Shaping a nanobody against a bacterial 3-oxoacyl-ACP synthase

The surface this binder covers is a patch where helices meet strands and their connecting loops, with hydrophobic side chains set among polar ones. It belongs to 3-oxoacyl-ACP synthase from the Bacillus cereus group, and the sequence shown may be just one domain. Every structure and outcome here is computed, and none comes from an experiment.

Target sequence: MLEDQNKVNKPILTNASKERIQQSLQQSLQYNEEIFLSYYRNGYLHHLYITVTSIDPGNKSIHCLDAYGSHVQFKFEELIDIK

Starting nanobody, 126 residues: QVQLVESGGGLVQPGGSLRLSCAASGSISGYRLMGWYRQAPGKQRELVAHIAGPLGIKYADSVKGRFTISRDNAKNTVYLQMNSLKPEDTAVYYCNEEVYSWLSLFDDPPEVITSWGQGTQVTVSS

Structure prediction before any mutation:
Amino acid sequence: MLEDQNKVNKPILTNASKERIQQSLQQSLQYNEEIFLSYYRNGYLHHLYITVTSIDPGNKSIHCLDAYGSHVQFKFEELIDIK
Amino acid sequence: QVQLVESGGGLVQPGGSLRLSCAASGSISGYRLMGWYRQAPGKQRELVAHIAGPLGIKYADSVKGRFTISRDNAKNTVYLQMNSLKPEDTAVYYCNEEVYSWLSLFDDPPEVITSWGQGTQVTVSS
């Protein structure tokens, strides 16, 4: 019972949600703006402030810097929400 | 309609340098990746270098440390600085552009428009 409270199913994204994510990625890349990413990995939702530095459509991934300037990478399928 | 114009090819001795330029003209809407490919006689066209942003630079293993790709966004121009040239670098070099639609970026496959330049000959010979 308690273990079910810790893991969640991957959220299903609407087309509107996907469009907002794409627009936020474009905004972060174009203006070098820090954005708040929610991503799904290993059964959990995670949150991180990132700045997008490039998109790699061939590998379906984005390259980002975290708040400490370290390189972090996310697959498109991991992206859930951006505020 | 995007057109790509390469320049800077030529004949150079081994150990020499060349700088290729590729100017893109026309309006685009989307996420743009630009790069250089090359094709030697009797071989398949291969990636040399690809640039999408500061962390989005890729090089073929055979040119790492010798070639540098850069981009001037204001001029819509990508450059390939080729140092320490070897006879094995002899090929026609093609500029390439891929423009991904922002709205389809996460689709599988995404909408992409691919454009090629006409090529510029690089010959490395004694």

Residues are numbered sequentially along each chain, without an antibody numbering scheme. Each variant is made from and compared with the incumbent, the best design so far.

Binder K58, in CDR2, forms a salt bridge with target D56, while S104, in CDR3, grazes target Q22. If we swap in K58N/S104D, is the binder predicted to hold on any differently?

Yes, it loses hold in the prediction, and no reliable binding pose emerges. Giving up the salt bridge is a plausible cause, though the added negative charge could also matter.

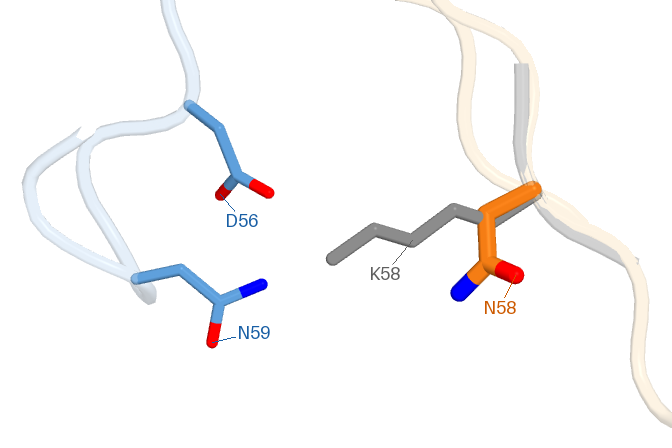
K58N near target D56 and N59, with the old side chain gray, the new one orange and target residues blue. In every panel, a dashed line is a polar contact in that particular model; the text follows the consensus of the predictions, so the two can differ.

The CDR2 glycines G53 and G56 lightly brush target T53 and S54, respectively. Does the G53S/G56Q variant hold the target more tightly?

Seemingly not; its predicted grip loosens, and its placement is uncertain. Glycine allows tight spacing and unusual backbone angles, which one of these positions may need in this setting, but the pair does not reveal which.

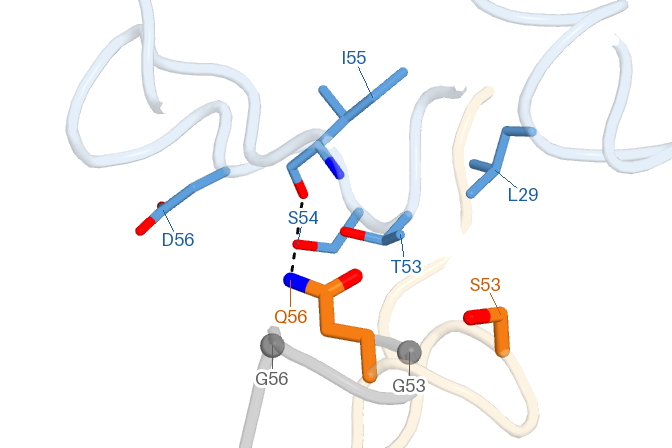
G53S/G56Q beside target T53, S54 and I55.

In CDR1, Y31 rests against target L29, I55 and P57 and hydrogen bonds to the I55 backbone. P110, in CDR3, has no lasting contact. Does Y31F/P110D make this binder stickier?

No, it is predicted to be less sticky, with no dependable pose. Phenylalanine keeps the ring but lacks the hydrogen-bonding hydroxyl, while replacing proline may slacken CDR3. Neither mutation can be blamed individually.

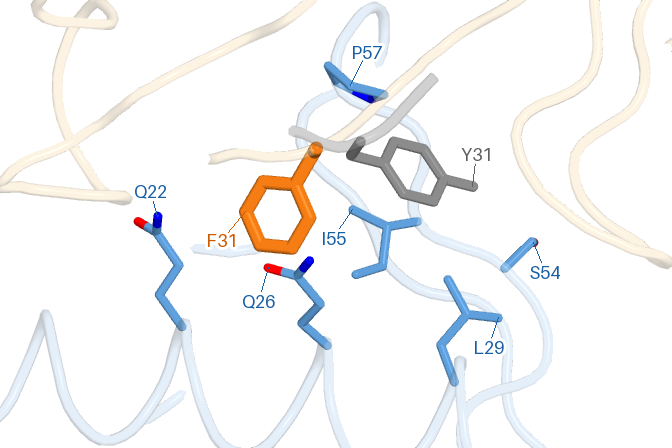
Y31F among target L29, I55 and P57.

L105, in CDR3, nestles against the hydrophobic target residues I55 and F76. Is L105F harmful or helpful to the modelled complex?

Harmful, and the binder can no longer be placed with confidence. This mutation comes alone, so the loss belongs to it. Both side chains are nonpolar, which suggests that shape is the trouble: a broad, rigid ring may not fit where branched leucine does.

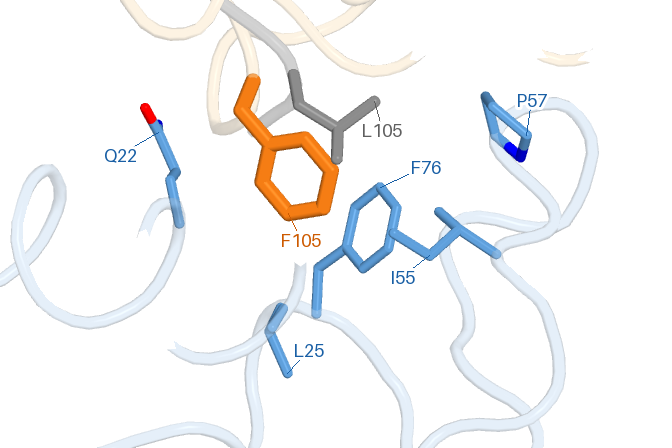
L105F near target I55, P57 and F76.

Binder Y31 lies against target L29, I55 and P57, and binder L55, in CDR2, leans on target T53 and H71. What is the expected affinity change for Y31F/L55R?

A decrease, with no trustworthy pose to explain it. The variant removes a hydroxyl from one loop and puts a long, charged side chain in another, and their effects cannot be separated.

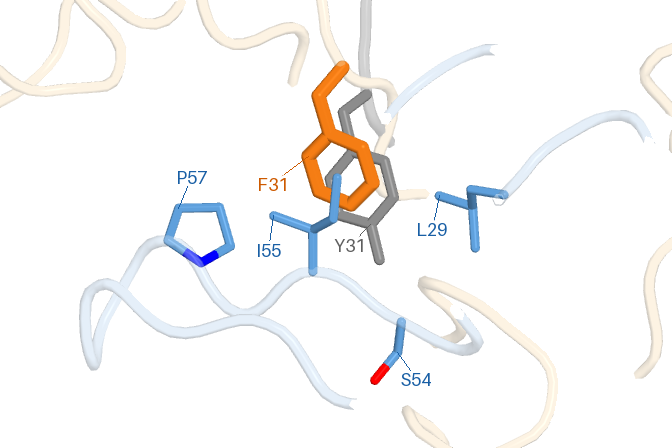
Y31F with target L29, S54, I55 and P57.

Binder L55 meets target T53 and H71, and its neighbor G56 only skims target S54. Would L55R/G56Q outcompete the incumbent for the target?

Yes, the prediction is that it plausibly would, and it becomes the incumbent. R55 keeps contact with target T53 and hydrogen bonds to N32, while Q56 lies against target S54 and hydrogen bonds to the I55 backbone. The pose shifts, bringing binder A52, P54 and framework N73 onto target Q30. In exchange, binder L33 eases off target P57, and W102 and L105 leave target I55.

Long polar side chains probably reach partners that leucine and glycine cannot bond with. Each mutation has already appeared in a losing pair, so they may cooperate, or their earlier companions may have caused those losses.

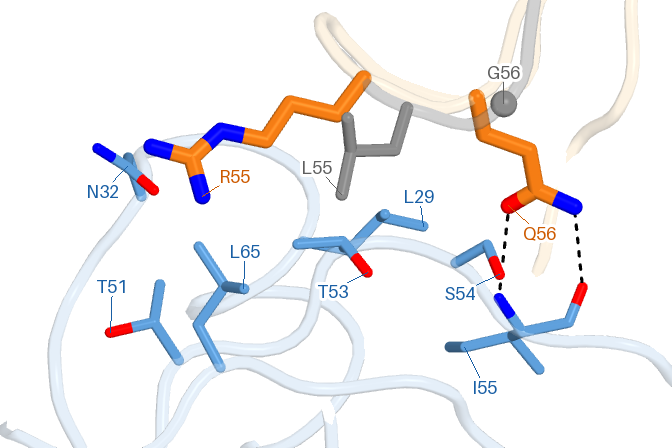
L55R/G56Q alongside target N32, T53, S54 and I55.

In CDR2, the backbone of A52 now hydrogen bonds to target Q30, and P54 presses against the same residue. If we swap in A52P/P54Q, does the predicted hold change?

Yes, the binder loses much of its modelled hold and has no clear pose. Proline lacks a backbone amide hydrogen and restricts the chain, so adding one and removing another may reshape the turn facing target Q30.

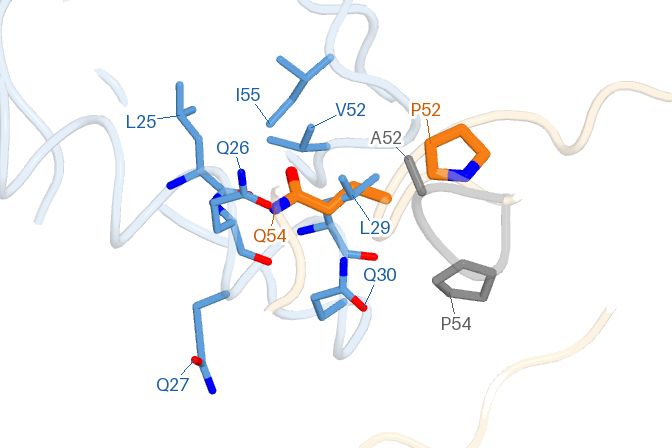
A52P/P54Q near target Q26, L29 and Q30.

G30, in CDR1, makes only glancing contact with target Q26, as does D107, in CDR3, with target K60. Does G30D/D107E hold on more tightly?

Seemingly not; its computed grip loosens greatly, and no convincing complex forms. Such faint contacts do not explain so large a loss, although replacing glycine could disturb the shape of CDR1.

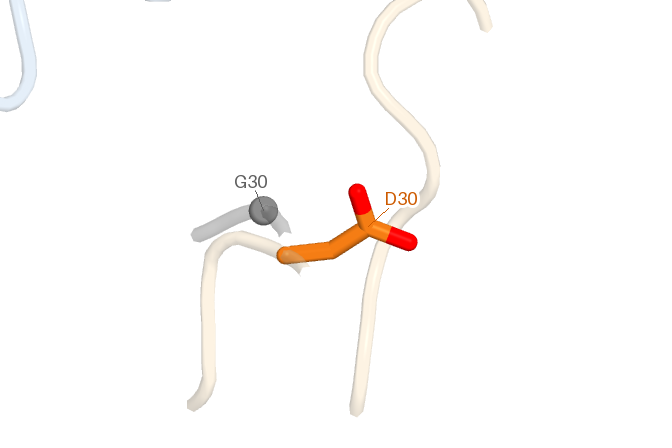
G30D, with no target residue close enough to be drawn.

Binder R55 and Q56 touch target T53 and S54 and hydrogen bond to target N32 and the I55 backbone. Does R55I/Q56G make the binder stickier?

No, it is modelled as less sticky. The isoleucine contacts target T53, H63 and H71, while the glycine hardly reaches S54. Both hydrogen bonds go, as do those from binder A52 and N73 to target Q30. CDR3 regains hydrophobic contact with target I55 and L25, but this apparently does not repay the lost polar network.

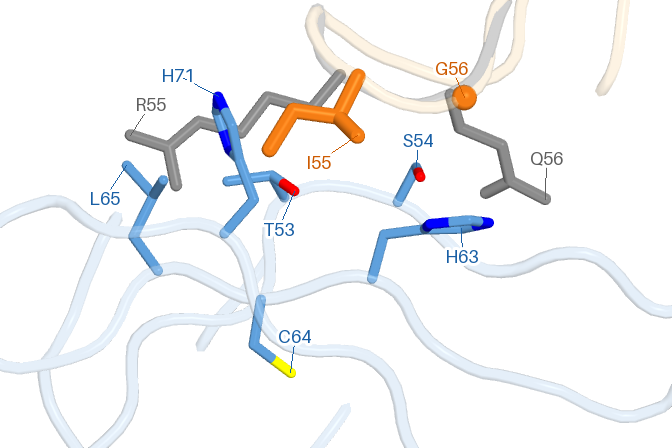
R55I/Q56G beside target T53, S54, H63 and H71.

Binder Y31 and Q56 both hydrogen bond to the backbone of target I55, with Q56 also lying against target S54. Is Y31F/Q56N harmful or helpful to the predicted complex?

Very harmful, leaving the pose unresolved. Phenylalanine cannot make the tyrosine's bond, and asparagine, one carbon shorter than glutamine, may fall short of its partner. Losing both links at once could explain the drop, without showing that either is essential alone.

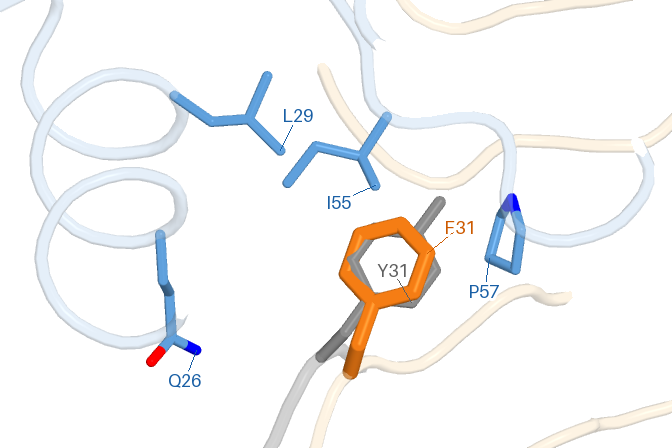
Y31F near target Q26, L29, I55 and P57.

In CDR3, W102 lies along target Q22, Q23 and Q26, with a backbone hydrogen bond to Q22, and F106 touches target Q22 and F76. What is the expected affinity change for W102M/F106T?

A large decrease, and no credible pose is found. Two broad aromatic rings give way to a flexible chain and a small polar group, probably removing much of the surface that CDR3 lays against the target's helices.

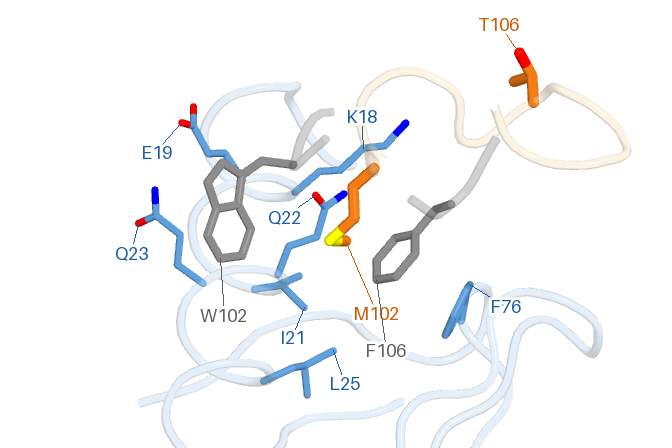
W102M/F106T near target I21, Q22, Q23 and F76.

D108, in CDR3, sits against target K60 and forms a salt bridge with it. Would the D108G variant outcompete the incumbent?

Yes, plausibly it would, according to the prediction, and D108G is carried forward. The glycine backbone now hydrogen bonds to target K60. Binder W102 trades its backbone bond to target Q22 for a side-chain one and reaches F76 while leaving Q23. Binder L103 meets target K18, and L105 parts from target Q22. Glycine's flexibility may let the whole loop settle more favorably, outweighing the salt bridge.

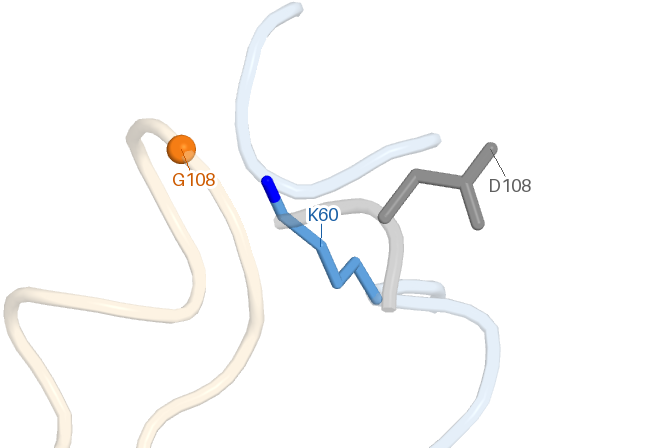
D108G next to target K60.

Binder P54 rests on target Q30, and F106 now sits among target L13, K18, I21 and F76. If we swap in P54W/F106W, is the binder expected to hold on differently?

Yes, its predicted hold probably weakens, though this is not certain. W54 spreads across the target's Q30, Y31 and N32, and W106 adds target L79 and a hydrogen bond to Q22. However, binder R55 loses a hydrogen bond to the target V52 backbone, W102 loses its bond to target Q22, and L103 leaves target K18. The larger rings may win contacts at their neighbors' expense.

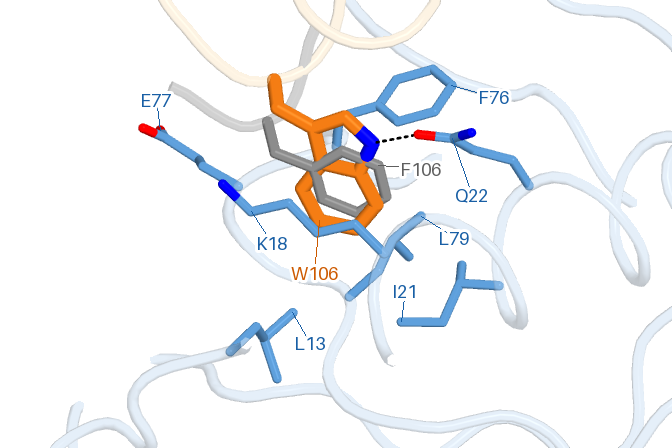
F106W among target L13, K18, I21, Q22, F76 and L79.

Binder Y31 now touches target I55 and P57 without its earlier hydrogen bond, and L105 touches target P57 and F76. Does Y31E/L105Q hold the target more tightly?

Seemingly not; its predicted grip is far looser, with no settled pose. These target partners are all nonpolar, so burying a charge and an amide against them would likely strip away water without supplying replacement hydrogen bonds.

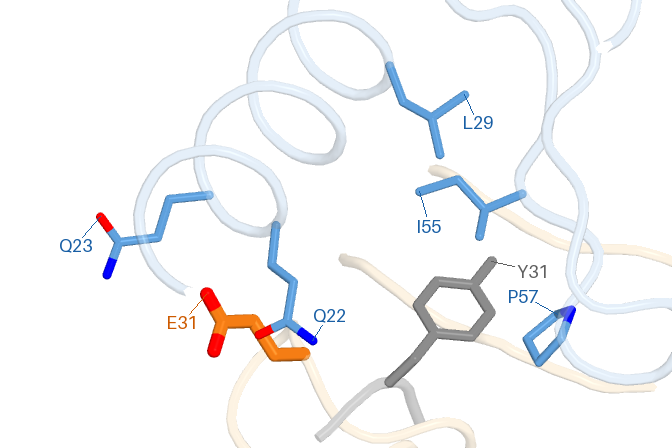
Y31E near target L29, I55 and P57.

The ring of binder F106 fits against target L13, K18, I21 and F76. Does F106I make the binder stickier?

No, it is computed to be far less sticky, and its position on the target is unclear. Isoleucine is hydrophobic too, so this single mutation suggests that the site needs the reach and flat face of a ring.

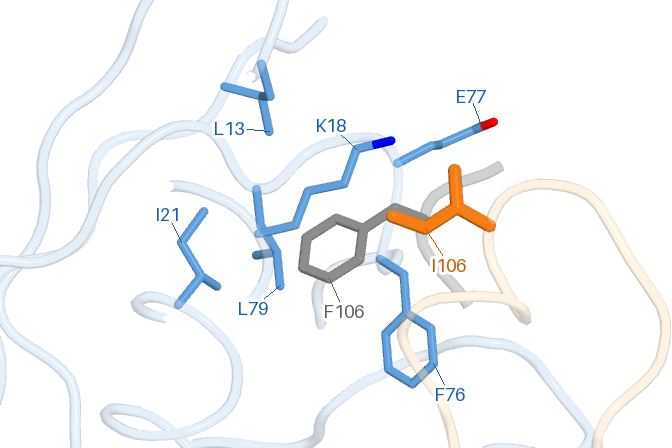
F106I among target L13, K18, I21 and F76.

Back in CDR1, Y31 lays its ring against target I55 and P57. Is Y31W harmful or helpful to the modelled complex?

Neither; it is roughly neutral, and the incumbent stays. W31 touches the same target residues, while binder F106 loses contact with target L13. The site appears to accept a larger aromatic without rewarding it.

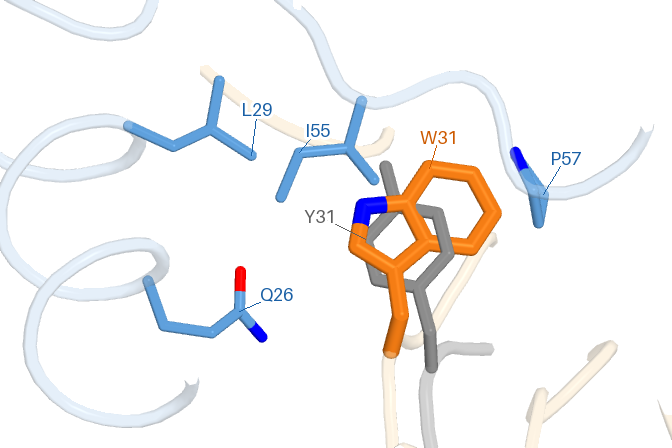
Y31W beside target Q26, L29, I55 and P57.

Binder Y31 contacts target I55 and P57, while L33, also in CDR1, scarcely reaches P57. What is the expected affinity change for Y31F/L33I?

A large increase, and both mutations are kept. F31 contacts target L29 as well as I55 and P57, and I33 sits against P57. Y31F appeared in losing pairs while the tyrosine still hydrogen bonded to the target. With that bond already gone, a plain ring may suit this nonpolar patch better. The companion mutation also differs, however, so L33I could deserve some or all of the credit.

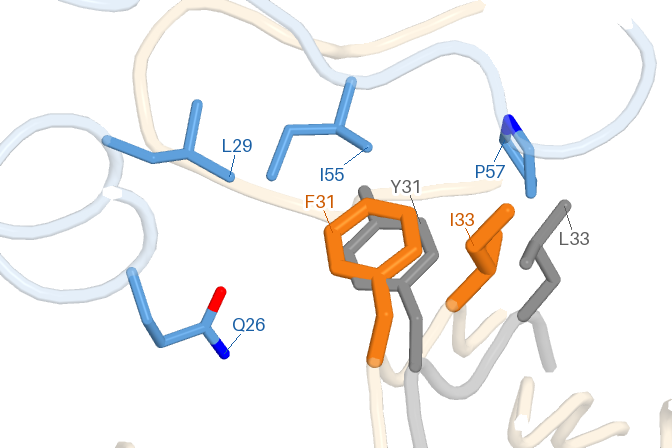
Y31F/L33I with target Q26, L29, I55 and P57.

The best design overall is Y31F/L33I/L55R/G56Q/D108G. It is predicted to bind far better than the starting nanobody, and its interface is modelled with confidence.

Final sequence: QVQLVESGGGLVQPGGSLRLSCAASGSISGFRIMGWYRQAPGKQRELVAHIAGPRQIKYADSVKGRFTISRDNAKNTVYLQMNSLKPEDTAVYYCNEEVYSWLSLFDGPPEVITSWGQGTQVTVSS

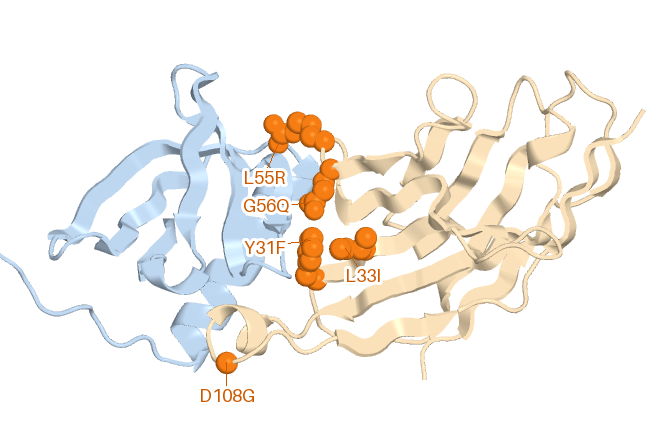
The whole final complex, with the target pale blue, the binder pale orange and side chains that differ from the start as orange spheres.

What, then, does this target want from a binder?

In CDR1, the predictions favor nonpolar cover for target L29, I55 and P57: an aromatic at binder position 31, best as phenylalanine paired with I33. Y100, from CDR3, also meets target P57.

In CDR2, they favor long polar side chains, with R55 and Q56 together hydrogen bonding to target N32 and the backbone of V52 and I55. Binder A52, P54 and framework N73 engage target Q30.

In CDR3, they favor W102, L105 and F106 gathered around target F76, with leucine preferred to phenylalanine at 105 and phenylalanine to isoleucine at 106. Glycine at 108 offers its backbone to target K60, which P110 also touches, while D107 forms a salt bridge with target K18.

The predictions discourage putting charged or polar groups at binder 31 and 105 together, shortening the polar pair at 55 and 56, moving the CDR2 proline, and removing the rings at 102 and 106. Extra bulk brings no predicted gain at 31, at 105, or at 54 and 106 together, even where it touches more of the target.